# Editing a minibinder against HapK

The target is the bacterial REDY-like protein HapK.

Target sequence: MPKFKMLVLSNAVDARDEEFNRWYDEVHLRDVFRVPGVTGAERYRMRSGKGWKYLAIYELECDDPAAVERELMARAGTDAMQMTDAFDMQSFYMGSAELITPFRAA

Starting binder sequence: KKKKKKKRKKRKAIKRKLITALFRQYLRENGLYDNISLEEAKEVAKELHKYFPDYFSEEEILDILLEALKNQ

Folding the sequences together gives this model.
């Protein structure tokens, strides 16, 4: 099964970071993990001021990452994937990347 | 019935926001901002329709995109 990463760069609505992070960690990651093809998830706080404060990296094992993205978008806002008002819907980025070179320390 | 209609209206509102956000990402990635042609906006609406086929027609999505250009 081919491997990809799906990256989500996002911001919280101003002054609502605690609510955003609680929702993300306690609710959202589980809902994303239920999407077929998602096999791992990590969240990061961005260290540089590039316009996004938070990064989620998902491990994907699937034939087509666009199908995973479509399923995620279909679930967003339904009972299967409830969204928080603390998520800034005007500034997020979502994209996927295919593994081309694995490189590990020996 | 009223609860079901309110829930669908809420879902539709979220999908509208997702369409707007994805379109703005497309504009940024392609350097198009407010100079996208109507022909290209129609093609983008067709692609976005694949993500939200149960909520909007292609023409309704195009209307959302044109509104997003007006308000950017």
């Amino acid at each position: 099964m081919p491997k990809f990463k799906m990256l989500v760069l996002s911001n919280a609505v101003d002054a609502r970071d605690e609510e955003f992070n609680r929702w993300y960690d306690e609710v959202h990651l589980r809902d994303v993990f239920r999407v077929p093809g998602v096999t791992g998830a990590e969240r990061y706080r961005m260290r540089s001021g590039k316009g996004w404060k938070y990064l989620a990296i998902y491990e994907l094992e699937c034939d087509d990452p666009a199908a995973v993205e479509r399923e995620l978008m279909a679930r967003a806002g339904t009972d299967a994937m409830q969204m928080t008002d603390a998520f800034d819907m005007q500034s997020f980025y979502m994209g996927s990347a295919e593994l081309i070179t694995p490189f590990r320390a020996a | 019935k009223k609860k079901k209609k309110k829930k669908r209206k809420k879902r539709k509102a979220i999908k509208r926001k997702l369409i707007t956000a994805l379109f703005r990402q497309y504009l940024r990635e392609n350097g198009l901002y407010d100079n996208i042609s109507l022909e290209e906006a129609k093609e983008v609406a067709k692609e976005l329709h694949k993500y939200f086929p149960d909520y909007f027609s292609e023409e309704e999505i195009l209307d959302i995109l044109l509104e997003a250009l007006k308000n950017q």

None of these binders has been made or assayed, so every structure and every effect on binding is a prediction.

## 1. Q25W

The Q25W mutant ranks far worse than the starting design, which remains the reference, meaning the best design so far and the one that receives the next edit. Gln25, in the binder's first helix, lies against target Tyr93 and hydrogen-bonds to the backbone of target Met94. With tryptophan there, the binder can no longer be placed reliably on HapK. The bulky indole probably fits poorly where a slender amide reaches the backbone.

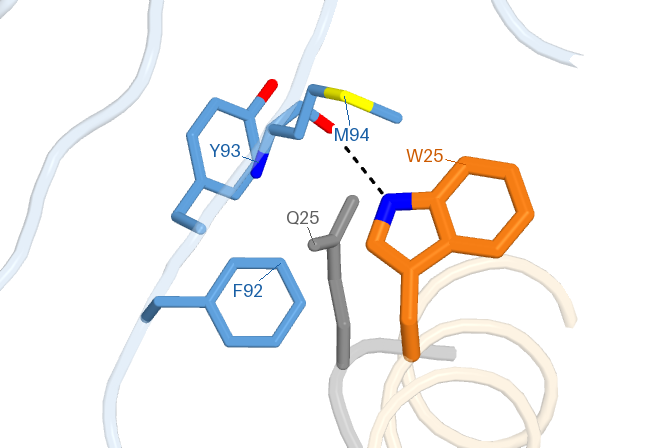
Q25W beside target Phe92, Tyr93 and Met94, with the old side chain in gray, the new one in orange and target residues in blue. Dashes in these pictures mark polar contacts in a single prediction; the text goes by what most predictions agree on, which may be fewer bonds.

## 2. R11E

R11E is predicted to improve binding, and this mutant becomes the reference. In the first helix, binder Arg11 rests against target Thr78 and forms a salt bridge with target Asp79. Glutamate keeps the threonine contact but gives up the bridge, so the contacts do not explain the gain. One possibility is that it eases charge repulsion within this lysine-rich stretch of the binder.

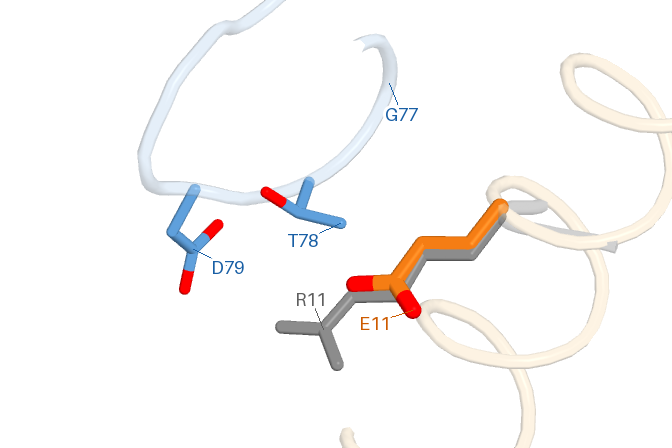
R11E with target Gly77, Thr78 and Asp79.

## 3. L22F

With L22F, the design ranks about level with the reference, and the edit is not kept. Binder Leu22, in the first helix, only grazes target Met73, whereas phenylalanine settles against Met73, Phe92 and Met94. An aromatic ring is a reasonable partner for this hydrophobic patch, but more contact does not automatically make a better design.

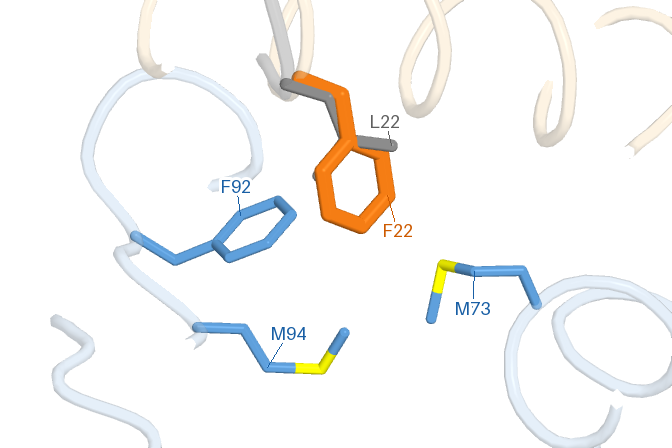
L22F with target Met73, Phe92 and Met94.

## 4. A21G

The A21G mutant scores far above the reference and takes its place. Binder Ala21 sits against target Phe92, while glycine only brushes Phe92 and Met89. The new contacts appear nearby on the same helix: binder Leu22 now engages target Met73 and Phe92, and binder Arg24 hydrogen-bonds to target Gln90. Glycine usually costs helix stability, but removing the methyl group may let this helix seat more closely against HapK.

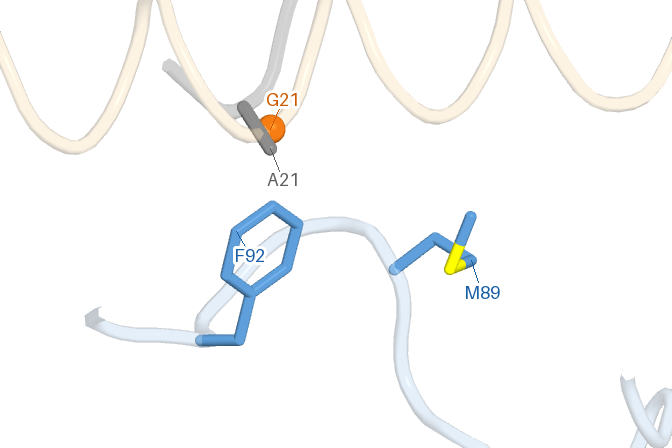
A21G with target Met89 and Phe92.

## 5. K15G+K17V

K15G+K17V is predicted to impair binding severely, so the reference still carries just R11E+A21G. In that design, binder Lys15 hydrogen-bonds to the backbone of target Met73, Ala74 and Ala76, and binder Lys17 leans on target Met89. The mutant yields no trustworthy bound arrangement.

A lysine's ammonium group suits the carbonyls exposed where a target helix ends, so its loss at position 15 is a plausible cause. However, glycine and valine could both weaken the binder's first helix, and neither edit is tried alone.

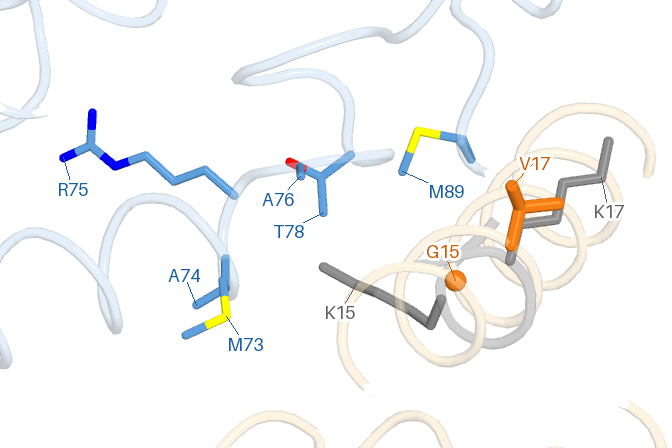
K15G+K17V with target Met73, Ala74, Arg75, Ala76, Thr78 and Met89.

## 6. G21Y+R24L

Together, G21Y+R24L are expected to reduce affinity sharply, and both are dropped. Binder Tyr21 reaches target Phe92 and Tyr93 and hydrogen-bonds to the Met94 backbone. Binder Leu24, though, loses arginine's hold on target Gln90 and finds no lasting partner.

Neighbors suffer too: binder Leu22 leaves target Phe92, binder Gln25 leaves target Tyr93, and binder Arg28 loses a hydrogen bond to the Phe92 backbone. The tyrosine may prop the helix away from the surface, although its effect cannot be separated from the loss of Arg24.

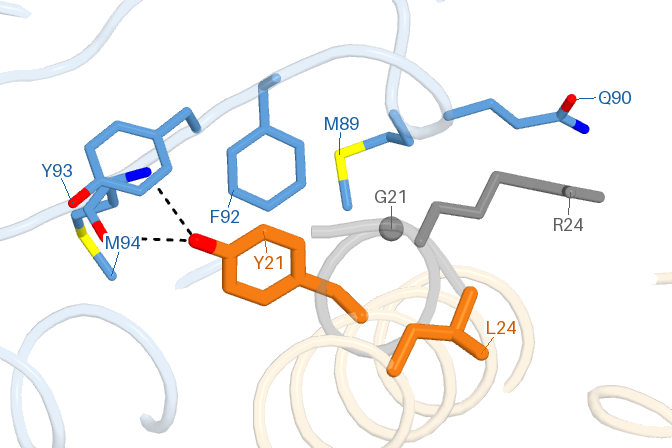
G21Y+R24L with target Met89, Gln90, Phe92, Tyr93 and Met94.

## 7. Q25M

Q25M leaves predicted binding essentially unchanged and is not adopted. Methionine lies along target Tyr93 and Met94 without glutamine's backbone hydrogen bond, while binder Arg28 gains a bond to the backbone of target Gln90. The hydrogen bond at position 25 thus appears replaceable, perhaps because a flexible, uncharged side chain of similar size fills the same space.

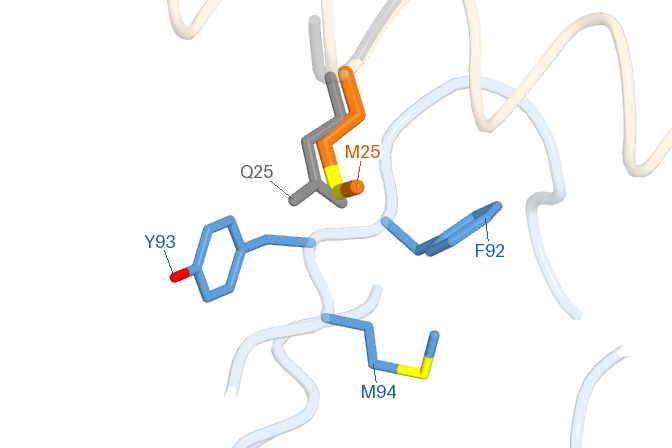
Q25M with target Phe92, Tyr93 and Met94.

## 8. Q25K

Q25K is predicted to destabilize the complex greatly, so Gln25 stays. Where glutamine meets target Tyr93 and the Met94 backbone, lysine leaves the binder without a dependable placement. Lysine is unbranched and flexible like the tolerated methionine, which suggests that the trouble is a charge in a partly buried spot.

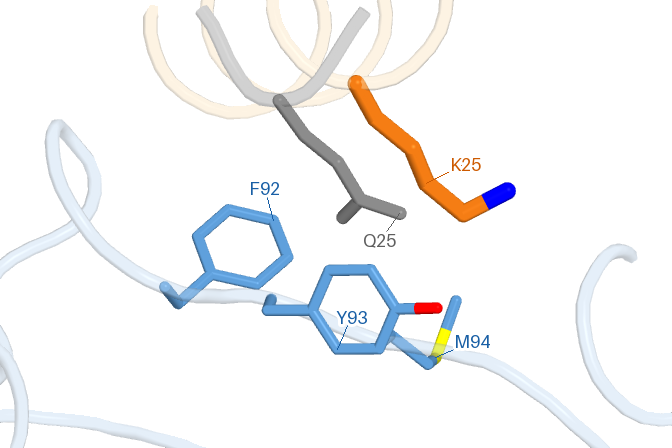
Q25K with target Phe92, Tyr93 and Met94.

## 9. R28E

The R28E mutant scores below the reference and is set aside. Arg28, late in the binder's first helix, hydrogen-bonds to the backbone of target Ser91 and Phe92; glutamate makes no persistent contact with HapK. Backbone carbonyls need a hydrogen-bond donor, which arginine supplies and a carboxylate cannot, and this probably accounts for the decline.

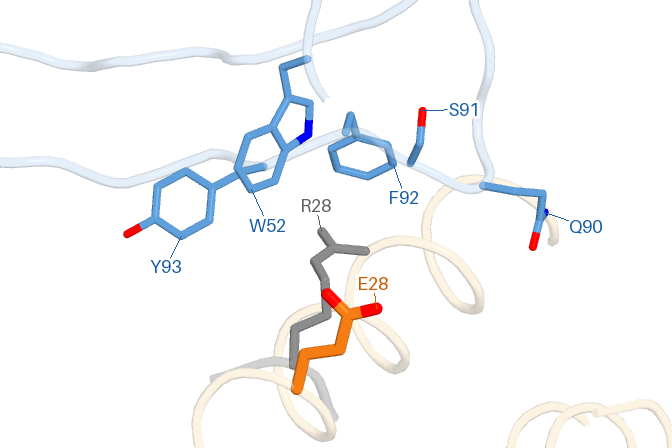
R28E with target Trp52, Gln90, Ser91, Phe92 and Tyr93.

## 10. I14A+K17E

For I14A+K17E, expected affinity is about the same, and the reference stands. Both first-helix positions keep their partners: binder Ala14 still meets target Gly77, and binder Glu17 still meets target Met89. The latter contact probably uses the hydrocarbon stem that lysine and glutamate share. This tolerance hints that K15G matters more than K17V in mutant 5, though valine could behave differently from glutamate.

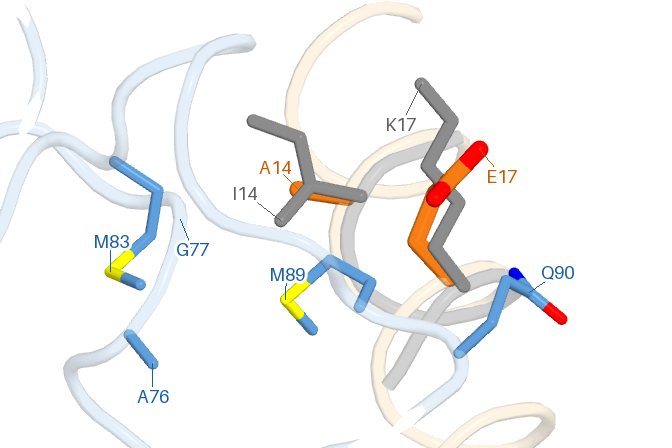
I14A+K17E with target Ala76, Gly77, Met83, Met89 and Gln90.

## 11. E11L+T20V

E11L+T20V scores on a par with the reference, and this mutant is not carried forward. Binder Leu11 keeps the contact with target Thr78 and adds Gly77, while binder Val20, like threonine before it, only skims target Gln90. Position 11 does not seem to need a negative charge, so the earlier gain there may come from removing arginine.

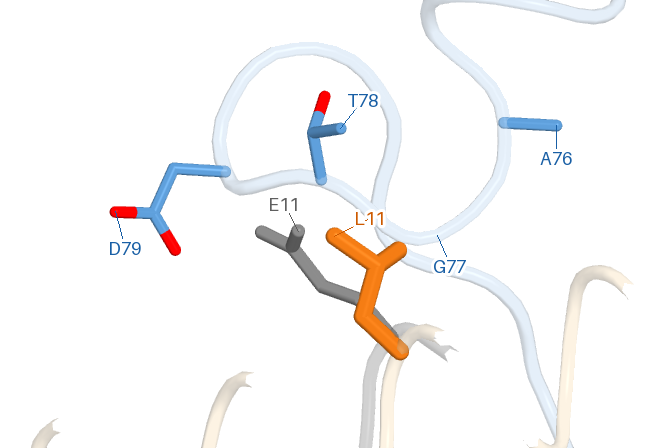
E11L with target Ala76, Gly77, Thr78 and Asp79.

## 12. K7M

K7M has no clear effect on the complex's predicted stability, so Lys7 remains. This lysine, early in the binder's first helix, forms a salt bridge with target Asp79. Methionine hardly reaches the aspartate, and binder Leu22 also slips off target Met73. The bridge seems to contribute little, as is common when water competes for both charges.

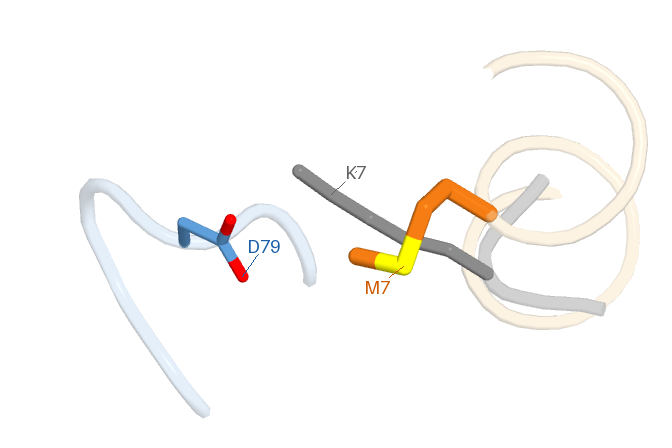
K7M with target Asp79.

## 13. K7R

The K7R mutant ranks alongside the reference and does not replace it. Arginine preserves both the positive charge and the salt bridge to target Asp79. Its broader guanidinium group apparently offers nothing here that lysine lacks.

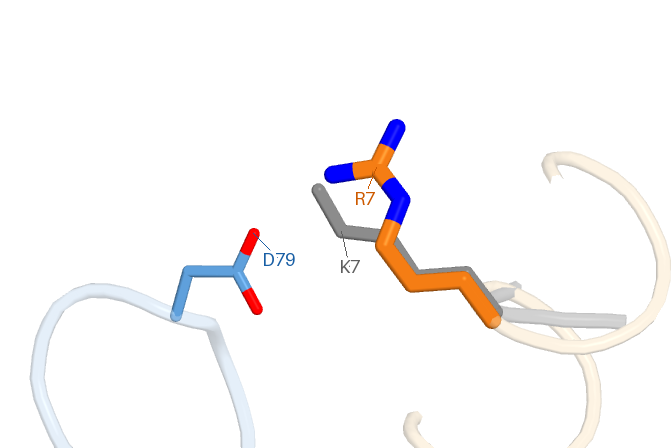
K7R with target Asp79.

## 14. R28D

R28D is predicted to impair binding and is discarded. Aspartate loses the hydrogen bonds from binder Arg28 to the backbone of target Ser91 and Phe92, with nothing stable in their place. Both acidic replacements now point toward a need for a long donor, although neither distinguishes losing arginine from adding a negative charge.

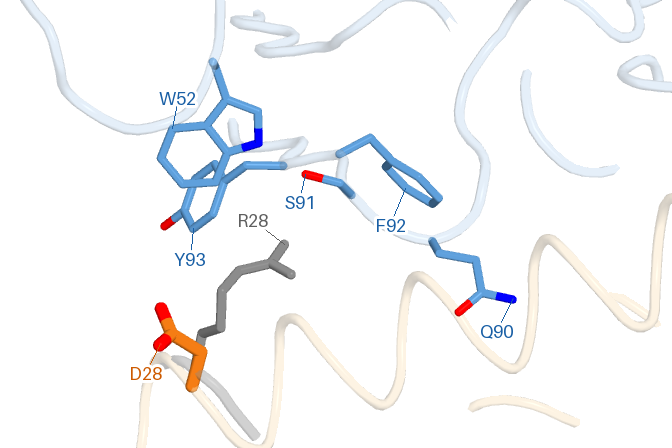
R28D with target Trp52, Gln90, Ser91, Phe92 and Tyr93.

## 15. K7Q

Expected affinity holds steady with K7Q, and the reference is unchanged. Glutamine trades the salt bridge with target Asp79 for a hydrogen bond. Lysine, arginine, methionine and glutamine all fare alike at binder position 7, which suggests that this contact is peripheral.

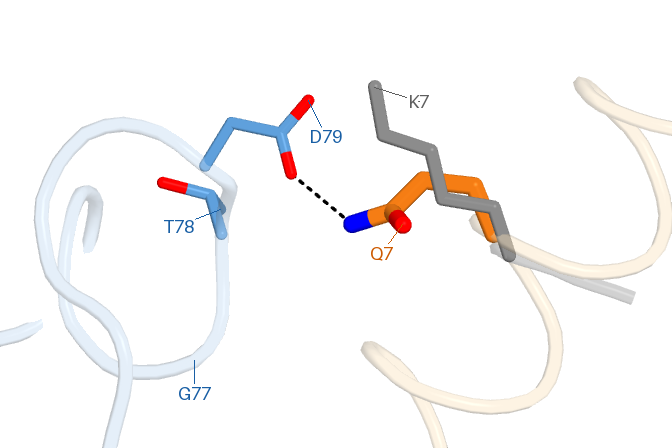
K7Q with target Gly77, Thr78 and Asp79.

## 16. T20V+L22F

T20V+L22F is predicted to stabilize the complex, and both edits join R11E+A21G in the reference. Binder Val20 retains only a glancing contact with target Gln90. Binder Phe22 keeps leucine's contacts with target Met73 and Phe92 and extends to Met94.

Each edit has appeared before without benefit: L22F while position 21 was alanine, and T20V alongside E11L. The ring may cover the hydrophobic patch better once Gly21 is present, valine may help the helix, or both may be needed. Neither is tried alone on this reference, so the credit belongs to the pair.

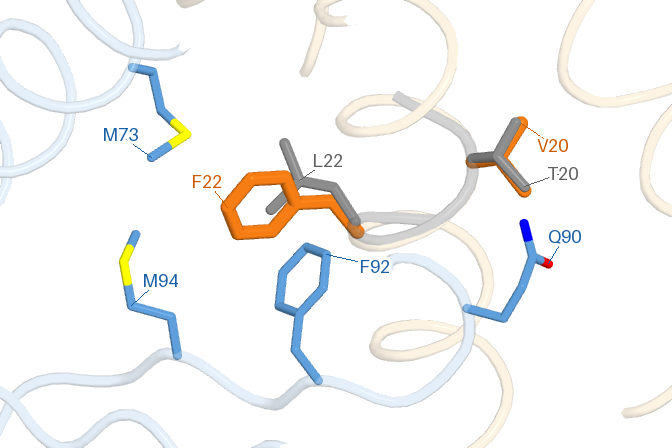
T20V+L22F with target Met73, Gln90, Phe92 and Met94.

## 17. K10R+K50E

The K10R+K50E mutant ranks much the same as the new reference, and neither edit is kept. Binder position 10, in the first helix, has no consistent target partner with either side chain. Position 50, in the second helix, only brushes target Arg70 before and after. Glutamate could in principle pair with that arginine, but no salt bridge appears.

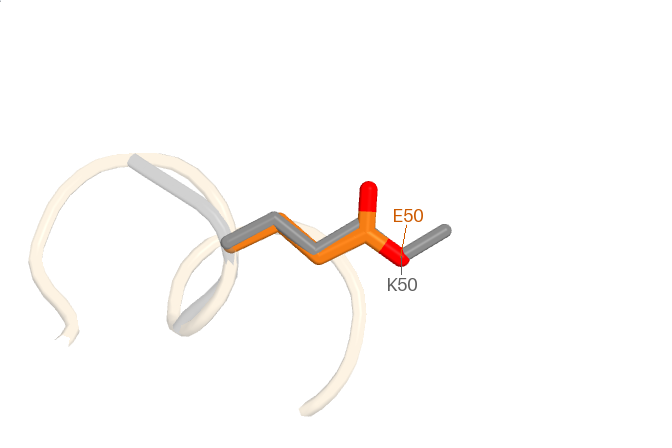
K50E on the binder, with no target residue near enough to be drawn.

## 18. Y51F

Y51F makes little difference to predicted binding, so tyrosine stays. From the binder's second helix, either ring lies against target Glu69, Arg70 and Met73, although binder Leu18 loses its contact with target Phe92 in the mutant. The ring seems to do the work at position 51, with the hydroxyl dispensable.

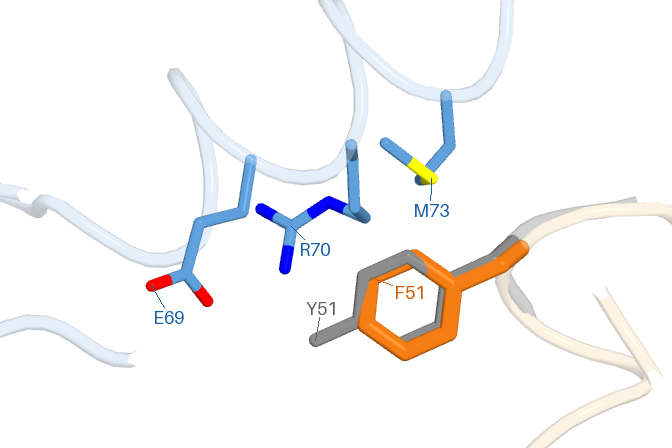
Y51F with target Glu69, Arg70 and Met73.

## The final design and what HapK wants

The best design carries R11E+T20V+A21G+L22F. It ranks far better than the start, and its interface is predicted with confidence.

Final binder sequence: KKKKKKKRKKEKAIKRKLIVGFFRQYLRENGLYDNISLEEAKEVAKELHKYFPDYFSEEEILDILLEALKNQ

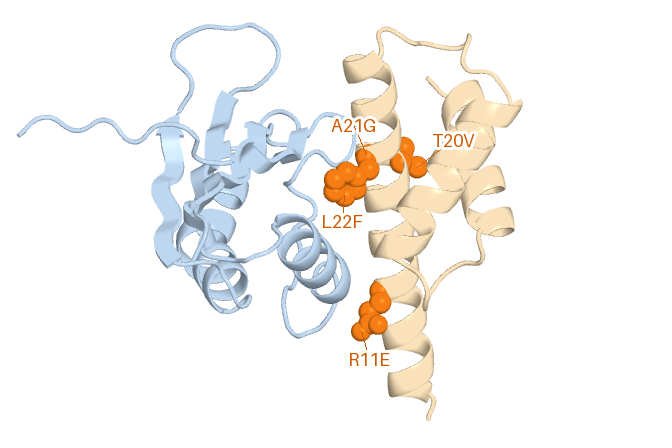
The whole final complex, with the target in pale blue, the binder in pale orange and the side chains that differ from the start as orange spheres.

The predictions favor a binder helix lying close against the hydrophobic patch of target Met73, Met89, Phe92 and Met94. Glycine at binder position 21 gives the largest gain, probably by making room. Around it, binder Leu18 and Phe22 cover the patch, with Phe22 favored in combination with Val20. An aromatic ring at binder position 51 and the adjacent loop's Phe52 also meet target Met73, though positions 18 and 52 are never varied.

The favored design also bonds to the target's backbone through binder Lys15, Gln25 and Arg28, while binder Arg24 holds target Gln90. Position 25 does best with a slim, uncharged side chain such as glutamine or methionine, and position 11 does better with glutamate than arginine. Binder positions 7, 10, 14 and 50 tolerate the replacements tried, and salt bridges to target Asp79 appear optional.

The predictions argue against tryptophan or lysine at binder position 25, acidic residues at position 28, and the combinations K15G+K17V and G21Y+R24L.